The target was an ester cyclase from Bacteroidota.

Target sequence: MDTPTSTRTIIADFIENIWNKNRFETLDDYLHPEFIDHSLPASFPANQQGLKQWIQATSAAFEHQTGIEEQVTEGDTVMIKFTMQVRQIGVWRGIEPMGAEASVVGYRCFKVSDGKIREHWALLDGNSLENQLRNSTHGCKIQV

Starting minibinder sequence: SDEEEEEAARLNRLALEVMAMAREQMRRAAENGESEEELFYRMEPFLRLAQEIHRRYLRRRAALDQQ

The predicted pose of the binder on its target:
């Protein structure tokens, strides 16, 4: 058995290849077979397929890019602080796409087991994203 | 060293940011009548990790003050 990719590298590669590039054919390289996502809406399966569906829904609504700003590792747990840059290209939360751009700050926790991500949690402010999109589409006042 | 102190302070600021966001989201849930218990369980790893980082920072500060 080969030595698994380091915890730091696997998280960064997961974000880049899965979230940013949607290379779902490689999802099994990052996610443990028993993967559980604790932060998906209840209507999604809490597993690899549910996470894939969530990311696909995100990519249908937005062109998006996530950058890792901070990373800390404690035991088998990794937490990242990230910024996600988005441009709206599809309907999201009932908001029509007008090409609005926004930036969202959030955090993710991962538990890593056997060199793969076994658990995930997310903490981000969807209301802040929603407010940014609504304000951009209704714009500034027209000045005389 | 100065570099170790800067890193510890950086991690502590991150921990405080995380705790603040998690608490704010729990506060909003309470105002909206949503289950705080379910939200807390989903936020618990963030709070646990941030609290551990903060406790470690305080121990480091106490040790440095005794040098």
């Amino acid at each position: 058995m080969d030595t698994p990719t380091s915890t730091r590298t696997i998280i960064a590669d997961f974000i880049e290849n899965i979230w940013n590039k949607n290379r779902f054919e490689t999802l099994d390289d990052y996610l443990h077979p028993e993967f559980i996502d604790h932060s998906l809406p209840a209507s999604f399966p809490a597993n690899q397929q549910g996470l894939k569906q969530w990311i696909q829904a995100t990519s249908a609504a937005f062109e998006h890019q996530t950058g890792i700003e901070e990373q800390v590792t404690e035991g088998d747990t990794v937490m990242i602080k990230f910024t996600m840059q988005v441009r709206q290209i599809g309907v999201w939360r009932g908001i029509e796409p007008m090409g609005a751009e926004a930036s969202v700050v959030g955090y993710r926790c991962f538990k890593v087991s056997d060199g793969k991500i076994r658990e995930h949690w997310a903490l981000l402010d969807g209301n802040s994203l929603e407010n940014q999109l609504r304000n951009s589409t209704h714009g500034c006042k027209i000045q005389v | 060293s100065d570099e170790e102190e800067e890193e510890a302070a950086r991690l502590n600021r991150l921990a405080l940011e995380v705790m603040a966001m998690a608490r704010e989201q729990m506060r909003r849930a309470a105002e909206n009548g949503e289950s705080e218990e379910e939200l807390f369980y989903r936020m618990e790893p963030f709070l646990r990790l941030a609290q551990e980082i903060h406790r470690r920072y305080l121990r480091r500060r106490a040790a440095l003050d005794q040098q």

All structures and binding outcomes described here were computational estimates, and none was measured.

## Step 1: Positions 10, 49 and 56

The binder swaps R10->Y, L49->G and R56->L replaced two arginines paired with target E70 and E74, and a leucine lying against target E74 and M79. Set against the baseline (the best design so far, here the starting one), the variant's predicted binding was far inferior. No reliable pose emerged. Removing two salt bridges while putting flexible glycine into a helix probably cost too much.

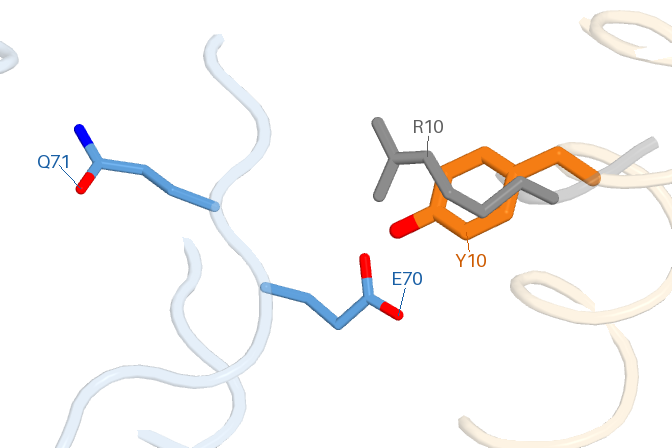
R10->Y laid onto the earlier pose near target E70 and Q71, with the old side chain gray, the new one orange and target residues blue. In every panel, a dashed line is a polar contact in that particular model; the text follows the consensus of the predictions, so the two can differ.

## Step 2: Positions 45 and 46

P45->D and F46->Q altered the binder's second helix, where P45 touched target W121 and F46 covered a largely hydrophobic target patch: M79, Y107, R108, C109, W121, A122 and L123. Compared with the baseline, the variant showed essentially no change in predicted affinity and was not kept. In a shifted pose, D45 met target H38, and Q46 retained target W121, A122 and L123. New packing by binder R10 and L11 may have compensated.

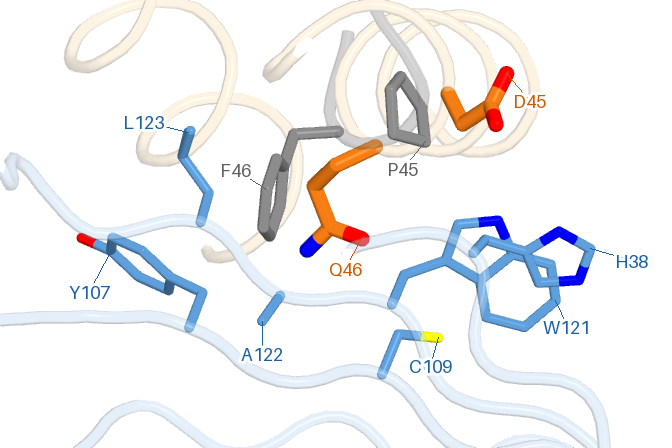
F46->Q and P45->D near target H38, W121 and L123, with the old binder laid onto the new pose.

## Step 3: Positions 22 and 56

A22->L enlarged a binder residue that grazed target L123, and R56->H replaced the partner of target E74. Together they produced much looser predicted binding than the baseline. L22 settled against L123, but binder M43 lost that contact, and H56 found no stable partner. Crowding, the missing salt bridge or both may have been responsible.

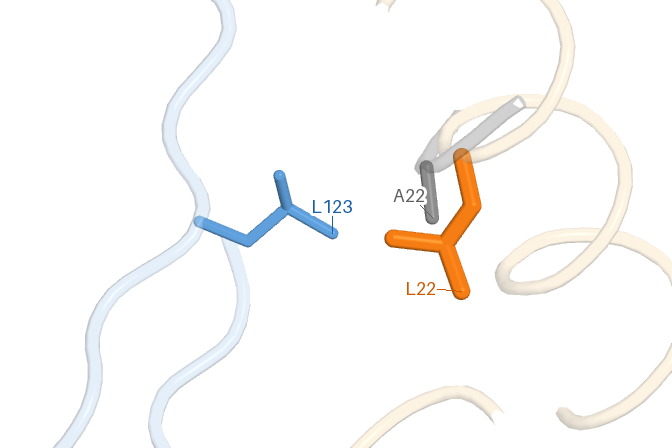
A22->L beside target L123.

## Step 4: Positions 46 and 53

The binder swap F46->Q, at the hydrophobic patch, returned with I53->N, where isoleucine had brushed target V72. The pair appeared highly detrimental to predicted binding, and the variant could not be placed with confidence. Since Q46 had been tolerated beside D45, the polar N53 or the absence of D45 may have made the difference.

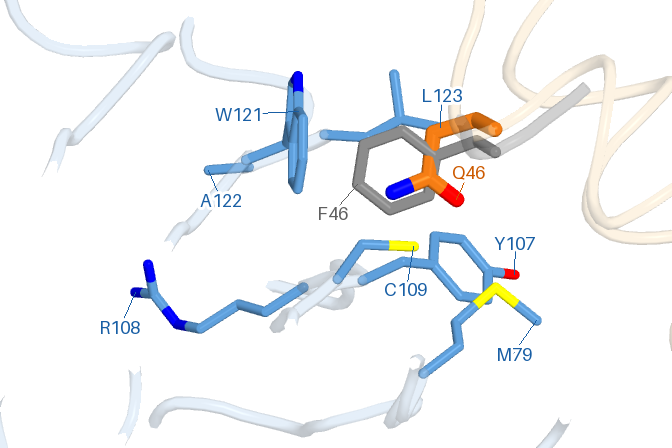
F46->Q laid onto the earlier pose among target M79, Y107, W121 and L123.

## Step 5: Positions 10 and 17

R10->M removed the binder's charge opposite target E70, and E17->I removed a carboxylate that paired with target K81 and hydrogen-bonded to target Y107. According to the prediction, the swaps made the binder far worse at holding the target. No dependable pose was found, plausibly because nonpolar side chains could not replace these polar links.

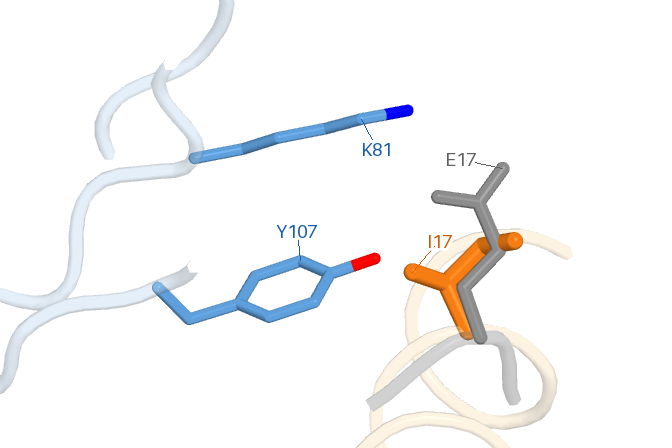
E17->I laid onto the earlier pose beside target K81 and Y107.

## Step 6: Positions 18 and 45

Binder V18 rested on target M79 and Y107, and binder P45 on target W121. Given V18->W and P45->I, the variant was expected to fall far short of the baseline in binding. W18 reached into the patch used by binder F46, while I45 made only glancing contacts. The pose moved, separating binder R28 from target D125, perhaps because the bulky indole competed with F46 for space.

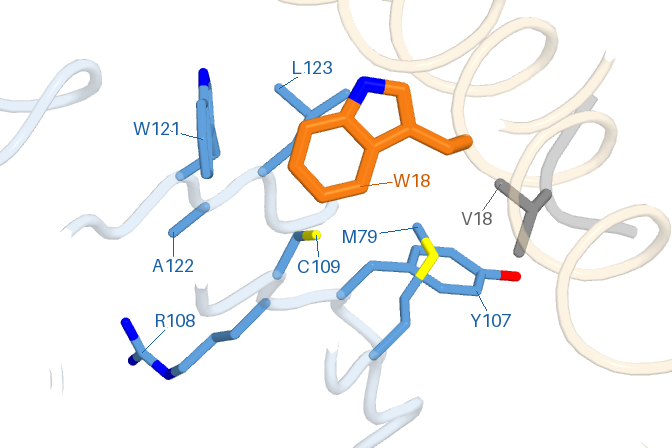
V18->W among target M79, Y107, C109 and W121.

## Step 7: Positions 18, 22 and 45

V18->K, A22->F and P45->W enlarged binder residues facing target M79 and Y107, L123, and W121, respectively. Against the baseline, modelled binding was greatly inferior. K18 and F22 both lay on target L123, W45 met target H38, and the shifted binder again lost its salt bridge to target D125. Extra bulk and a charge on a nonpolar surface were plausible causes.

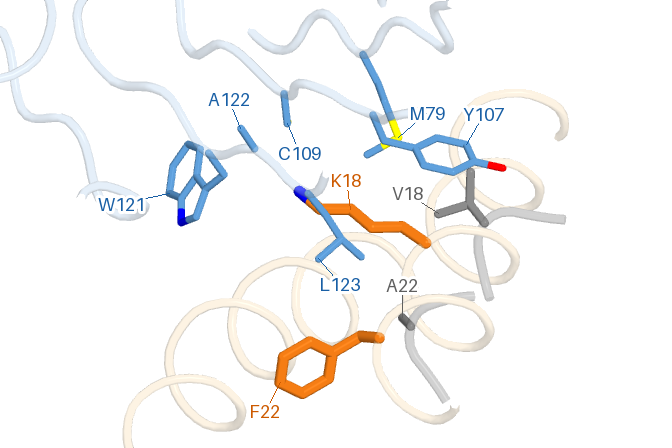
V18->K and A22->F near target M79, Y107 and L123.

## Step 8: Positions 14 and 53

L14->F and I53->V changed a binder leucine touching target M79, K81 and Y107, and an isoleucine skimming target V72. The variant showed about the same predicted affinity as the baseline, which was retained. F14 added target E70, V72 and I80 to its contacts, and V53 sat against V72. The loss of binder Q25's hydrogen bond to the target L124 backbone may have offset the broader packing.

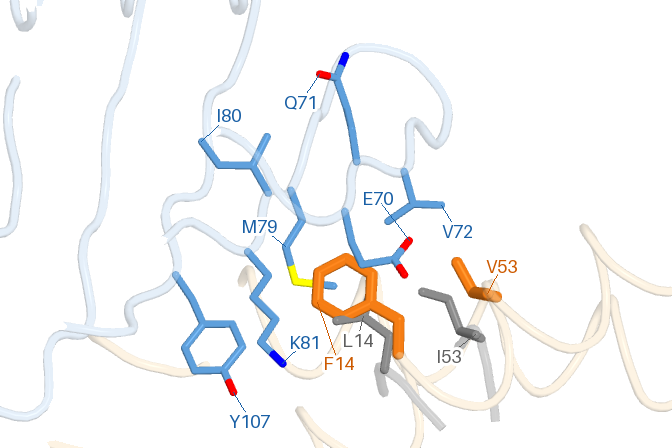
L14->F and I53->V near target V72, M79, K81 and Y107.

## Step 9: Positions 14, 18 and 46

L14->I, V18->Y and F46->Y replaced three binder residues that all touched target M79 and Y107. They produced far looser computed binding than the baseline, with no trustworthy pose. Two tyrosines may have brought more bulk and polarity than this shared surface could accommodate.

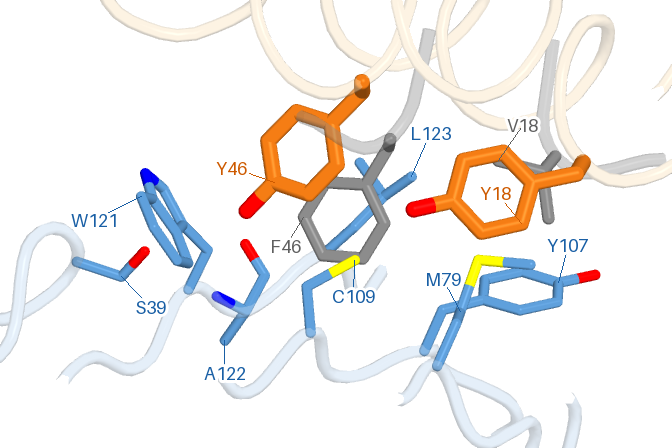
F46->Y and V18->Y laid onto the earlier pose near target M79, Y107 and W121.

## Step 10: Positions 14, 22 and 41

L14->I, over target M79, K81 and Y107, came with A22->E and Y41->V, at binder sites lightly touching target L123 and W121. The combination appeared strongly detrimental to modelled binding. I14 exchanged those partners for target E70 and V72, while E22 and V41 made no lasting contact. Isoleucine's branching near the backbone may have fitted poorly, though its effect was not isolated.

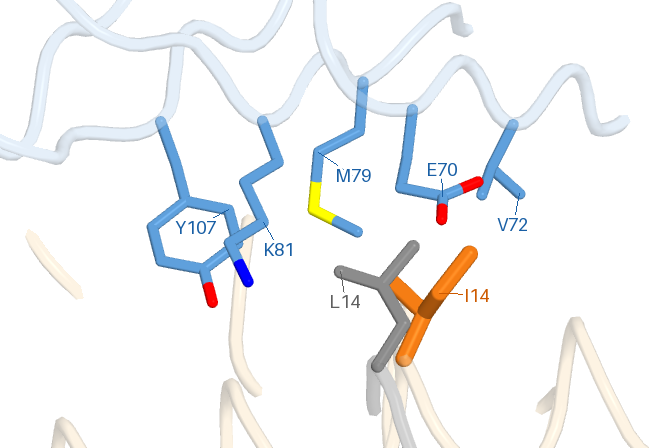
L14->I among target E70, V72, M79, K81 and Y107.

## Step 11: Positions 14, 18 and 25

The binder swaps L14->I and V18->Y, both facing target M79 and Y107, were joined by Q25->Y, where glutamine had touched target L123 and bonded to the L124 backbone. In the prediction, they made the binder much worse at holding the target. Y18 occupied target M79, Y107 and L123, I14 touched target V72 and M79, and Y25 met target D125. The pose shifted and binder F46 lost part of its patch, suggesting displacement by Y18.

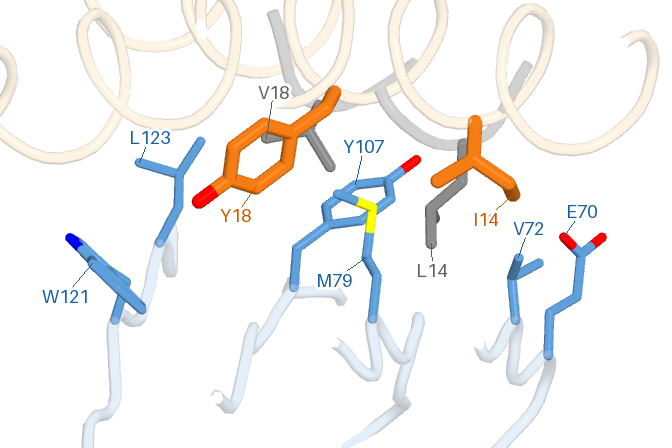
L14->I and V18->Y near target V72, M79 and Y107, with the old binder laid onto the new pose.

## Step 12: Positions 7 and 41

Binder E7 had no stable target contact, and binder Y41 only grazed target W121. Given E7->R and Y41->R, the variant was expected to surpass the baseline in binding, and both swaps were carried forward. R7 merely brushed target V72 and T73, and R41 held no partner, so direct contacts did not explain the gain. Added positive charge may have suited the acidic stretch around target E70 and E74.

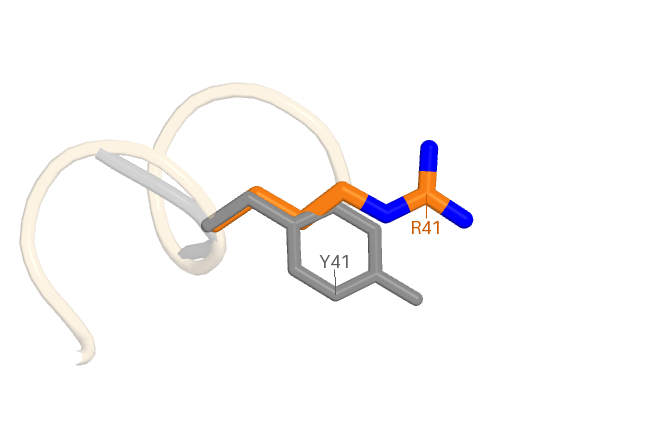
Y41->R, with the old binder laid onto the new pose and no target residue close enough to draw.

## Step 13: Positions 7 and 25

R7->F replaced the binder's new arginine near target V72 and T73, and Q25->N shortened the side chain bonded to the target L124 backbone. Set against the new baseline, predicted binding was far inferior. F7 lay against V72, but N25 scarcely reached target L123 and L124. The shorter reach or the lost charge could have mattered.

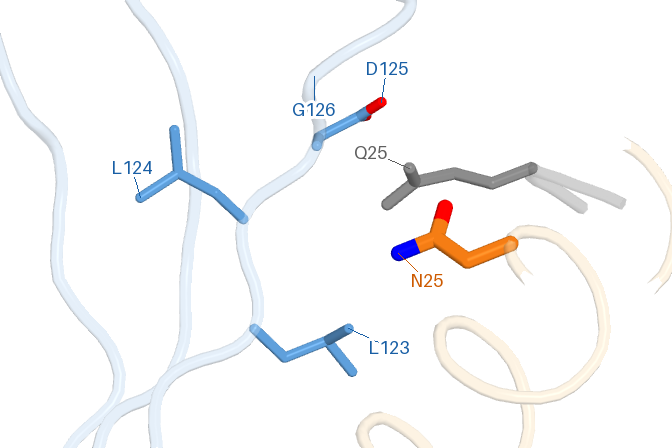
Q25->N beside target L123, L124, D125 and G126.

## Step 14: Positions 22, 46 and 61

A22->S, F46->M and R61->Q changed binder residues that, respectively, skimmed target L123, covered the hydrophobic patch and had no regular partner. Compared with the baseline, the variant showed a gain in predicted affinity and took its place. M46 kept the whole patch except target M79, while S22 and Q61 added no contacts. Binder Q25 moved from target L124 to D125, and binder E34 hydrogen-bonded to target N127. Flexible methionine may have allowed this adjustment.

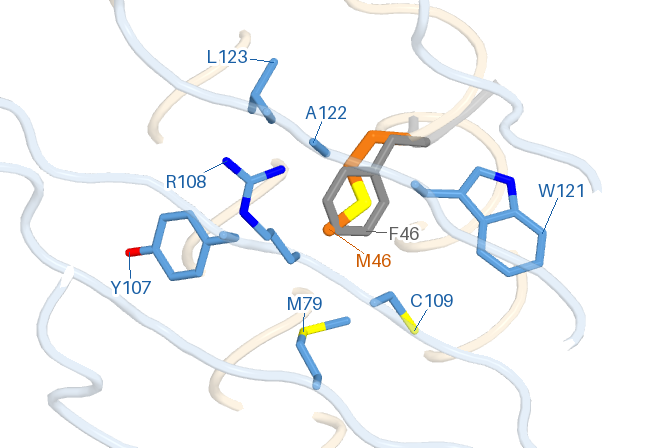
F46->M among target M79, Y107, C109, W121 and L123.

## Step 15: Positions 10 and 14

R10->M and L14->R relocated a binder arginine. In the baseline, R10 engaged target E70, V72 and the Q71 backbone, and L14 touched target V72 and M79. The swaps produced roughly equivalent predicted binding and were not adopted. M10 stayed on V72, while R14 touched M79 and took over the E70 salt bridge, apparently standing in for the lost charge. Binder R13 and E17, however, lost their salt bridges.

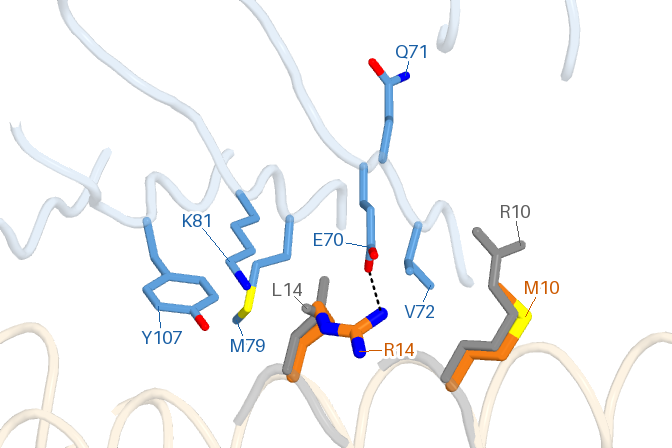
L14->R and R10->M near target E70, V72 and M79.

## Step 16: Positions 25 and 65

Q25->E charged a binder residue resting on target D125, and D65->E lengthened one with no steady contact. The pair appeared detrimental to predicted binding. E25 formed hydrogen bonds with target N127, but binder E34 lost its own. E25 also lay close to the negative D125, and repulsion probably outweighed the new bonds.

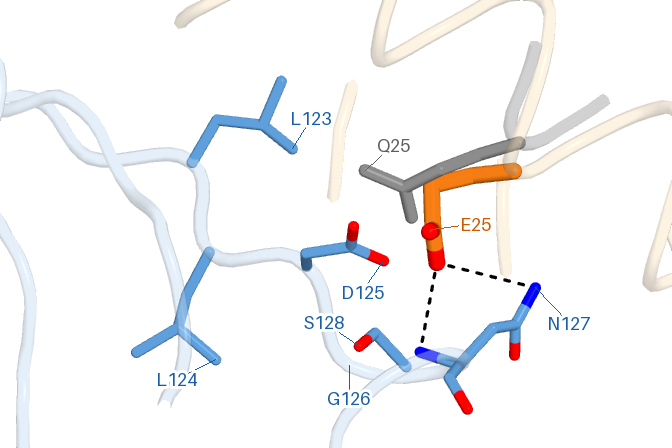
Q25->E near target L124, D125 and N127.

## Step 17: Positions 46 and 54

M46->F restored the binder's ring at the hydrophobic patch, and H54->R changed a residue without a stable target partner. According to the prediction, this made the binder worse at holding the target. F46 regained target M79 and R54 stayed unengaged, while binder Q25 returned to target L124 and binder E34 lost target N127. This reversal of step 14's contacts suggested a preference for methionine, although neither step tested it alone.

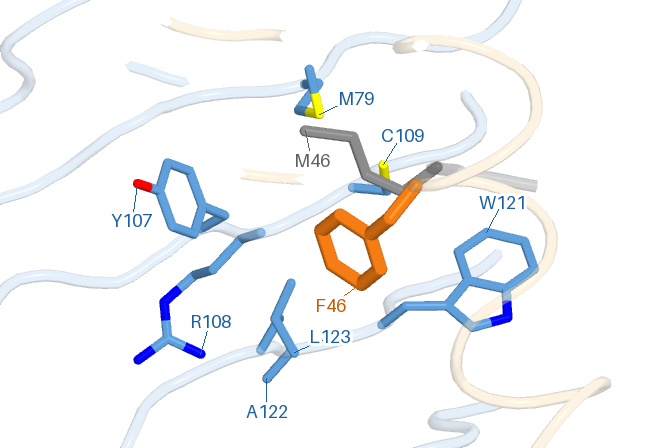
M46->F among target M79, Y107, W121 and L123, with the old binder laid onto the new pose.

## The resulting design

The best design came from step 14 and carried E7->R, A22->S, Y41->R, F46->M and R61->Q. Its interface was modelled with confidence, and its predicted binding was far better than at the start.

Final sequence: SDEEEERAARLNRLALEVMAMSREQMRRAAENGESEEELFRRMEPMLRLAQEIHRRYLRRQAALDQQ

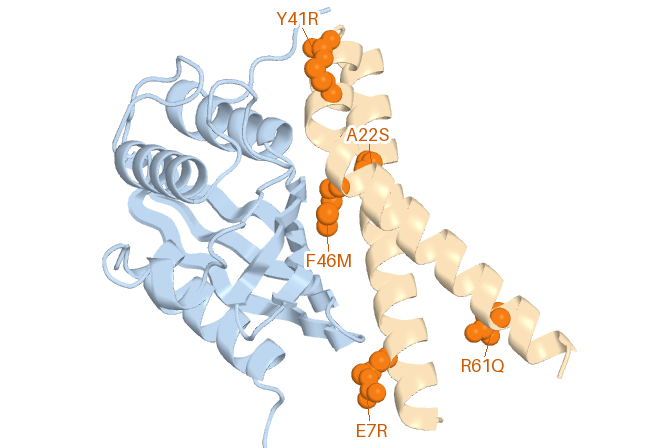
The final complex, with the target pale blue, the binder pale orange and side chains that differ from the start as orange spheres.

The predictions favored moderately sized nonpolar side chains across the target surface around M79, Y107, W121 and L123, supplied by binder L11, L14, V18, M21, M43, M46 and L49. Position 18 did best with compact valine, and position 46 apparently with methionine. Position 14 tolerated phenylalanine or arginine alongside other swaps, without a gain.

Around this core, the predictions favored complementary polar groups: binder R10 and R13 opposite target E70, binder R56 opposite target E74, binder E17 opposite target K81 and Y107, binder R28 and neutral Q25 beside target D125, and binder E34 at target N127. Arginines at binder positions 7 and 41 helped as a pair. Although swaps were always tested in combination, the predictions disfavored binders with bulk at 18 or 22, isoleucine at 14, a negative charge at 25, or salt bridges removed with nothing in their place.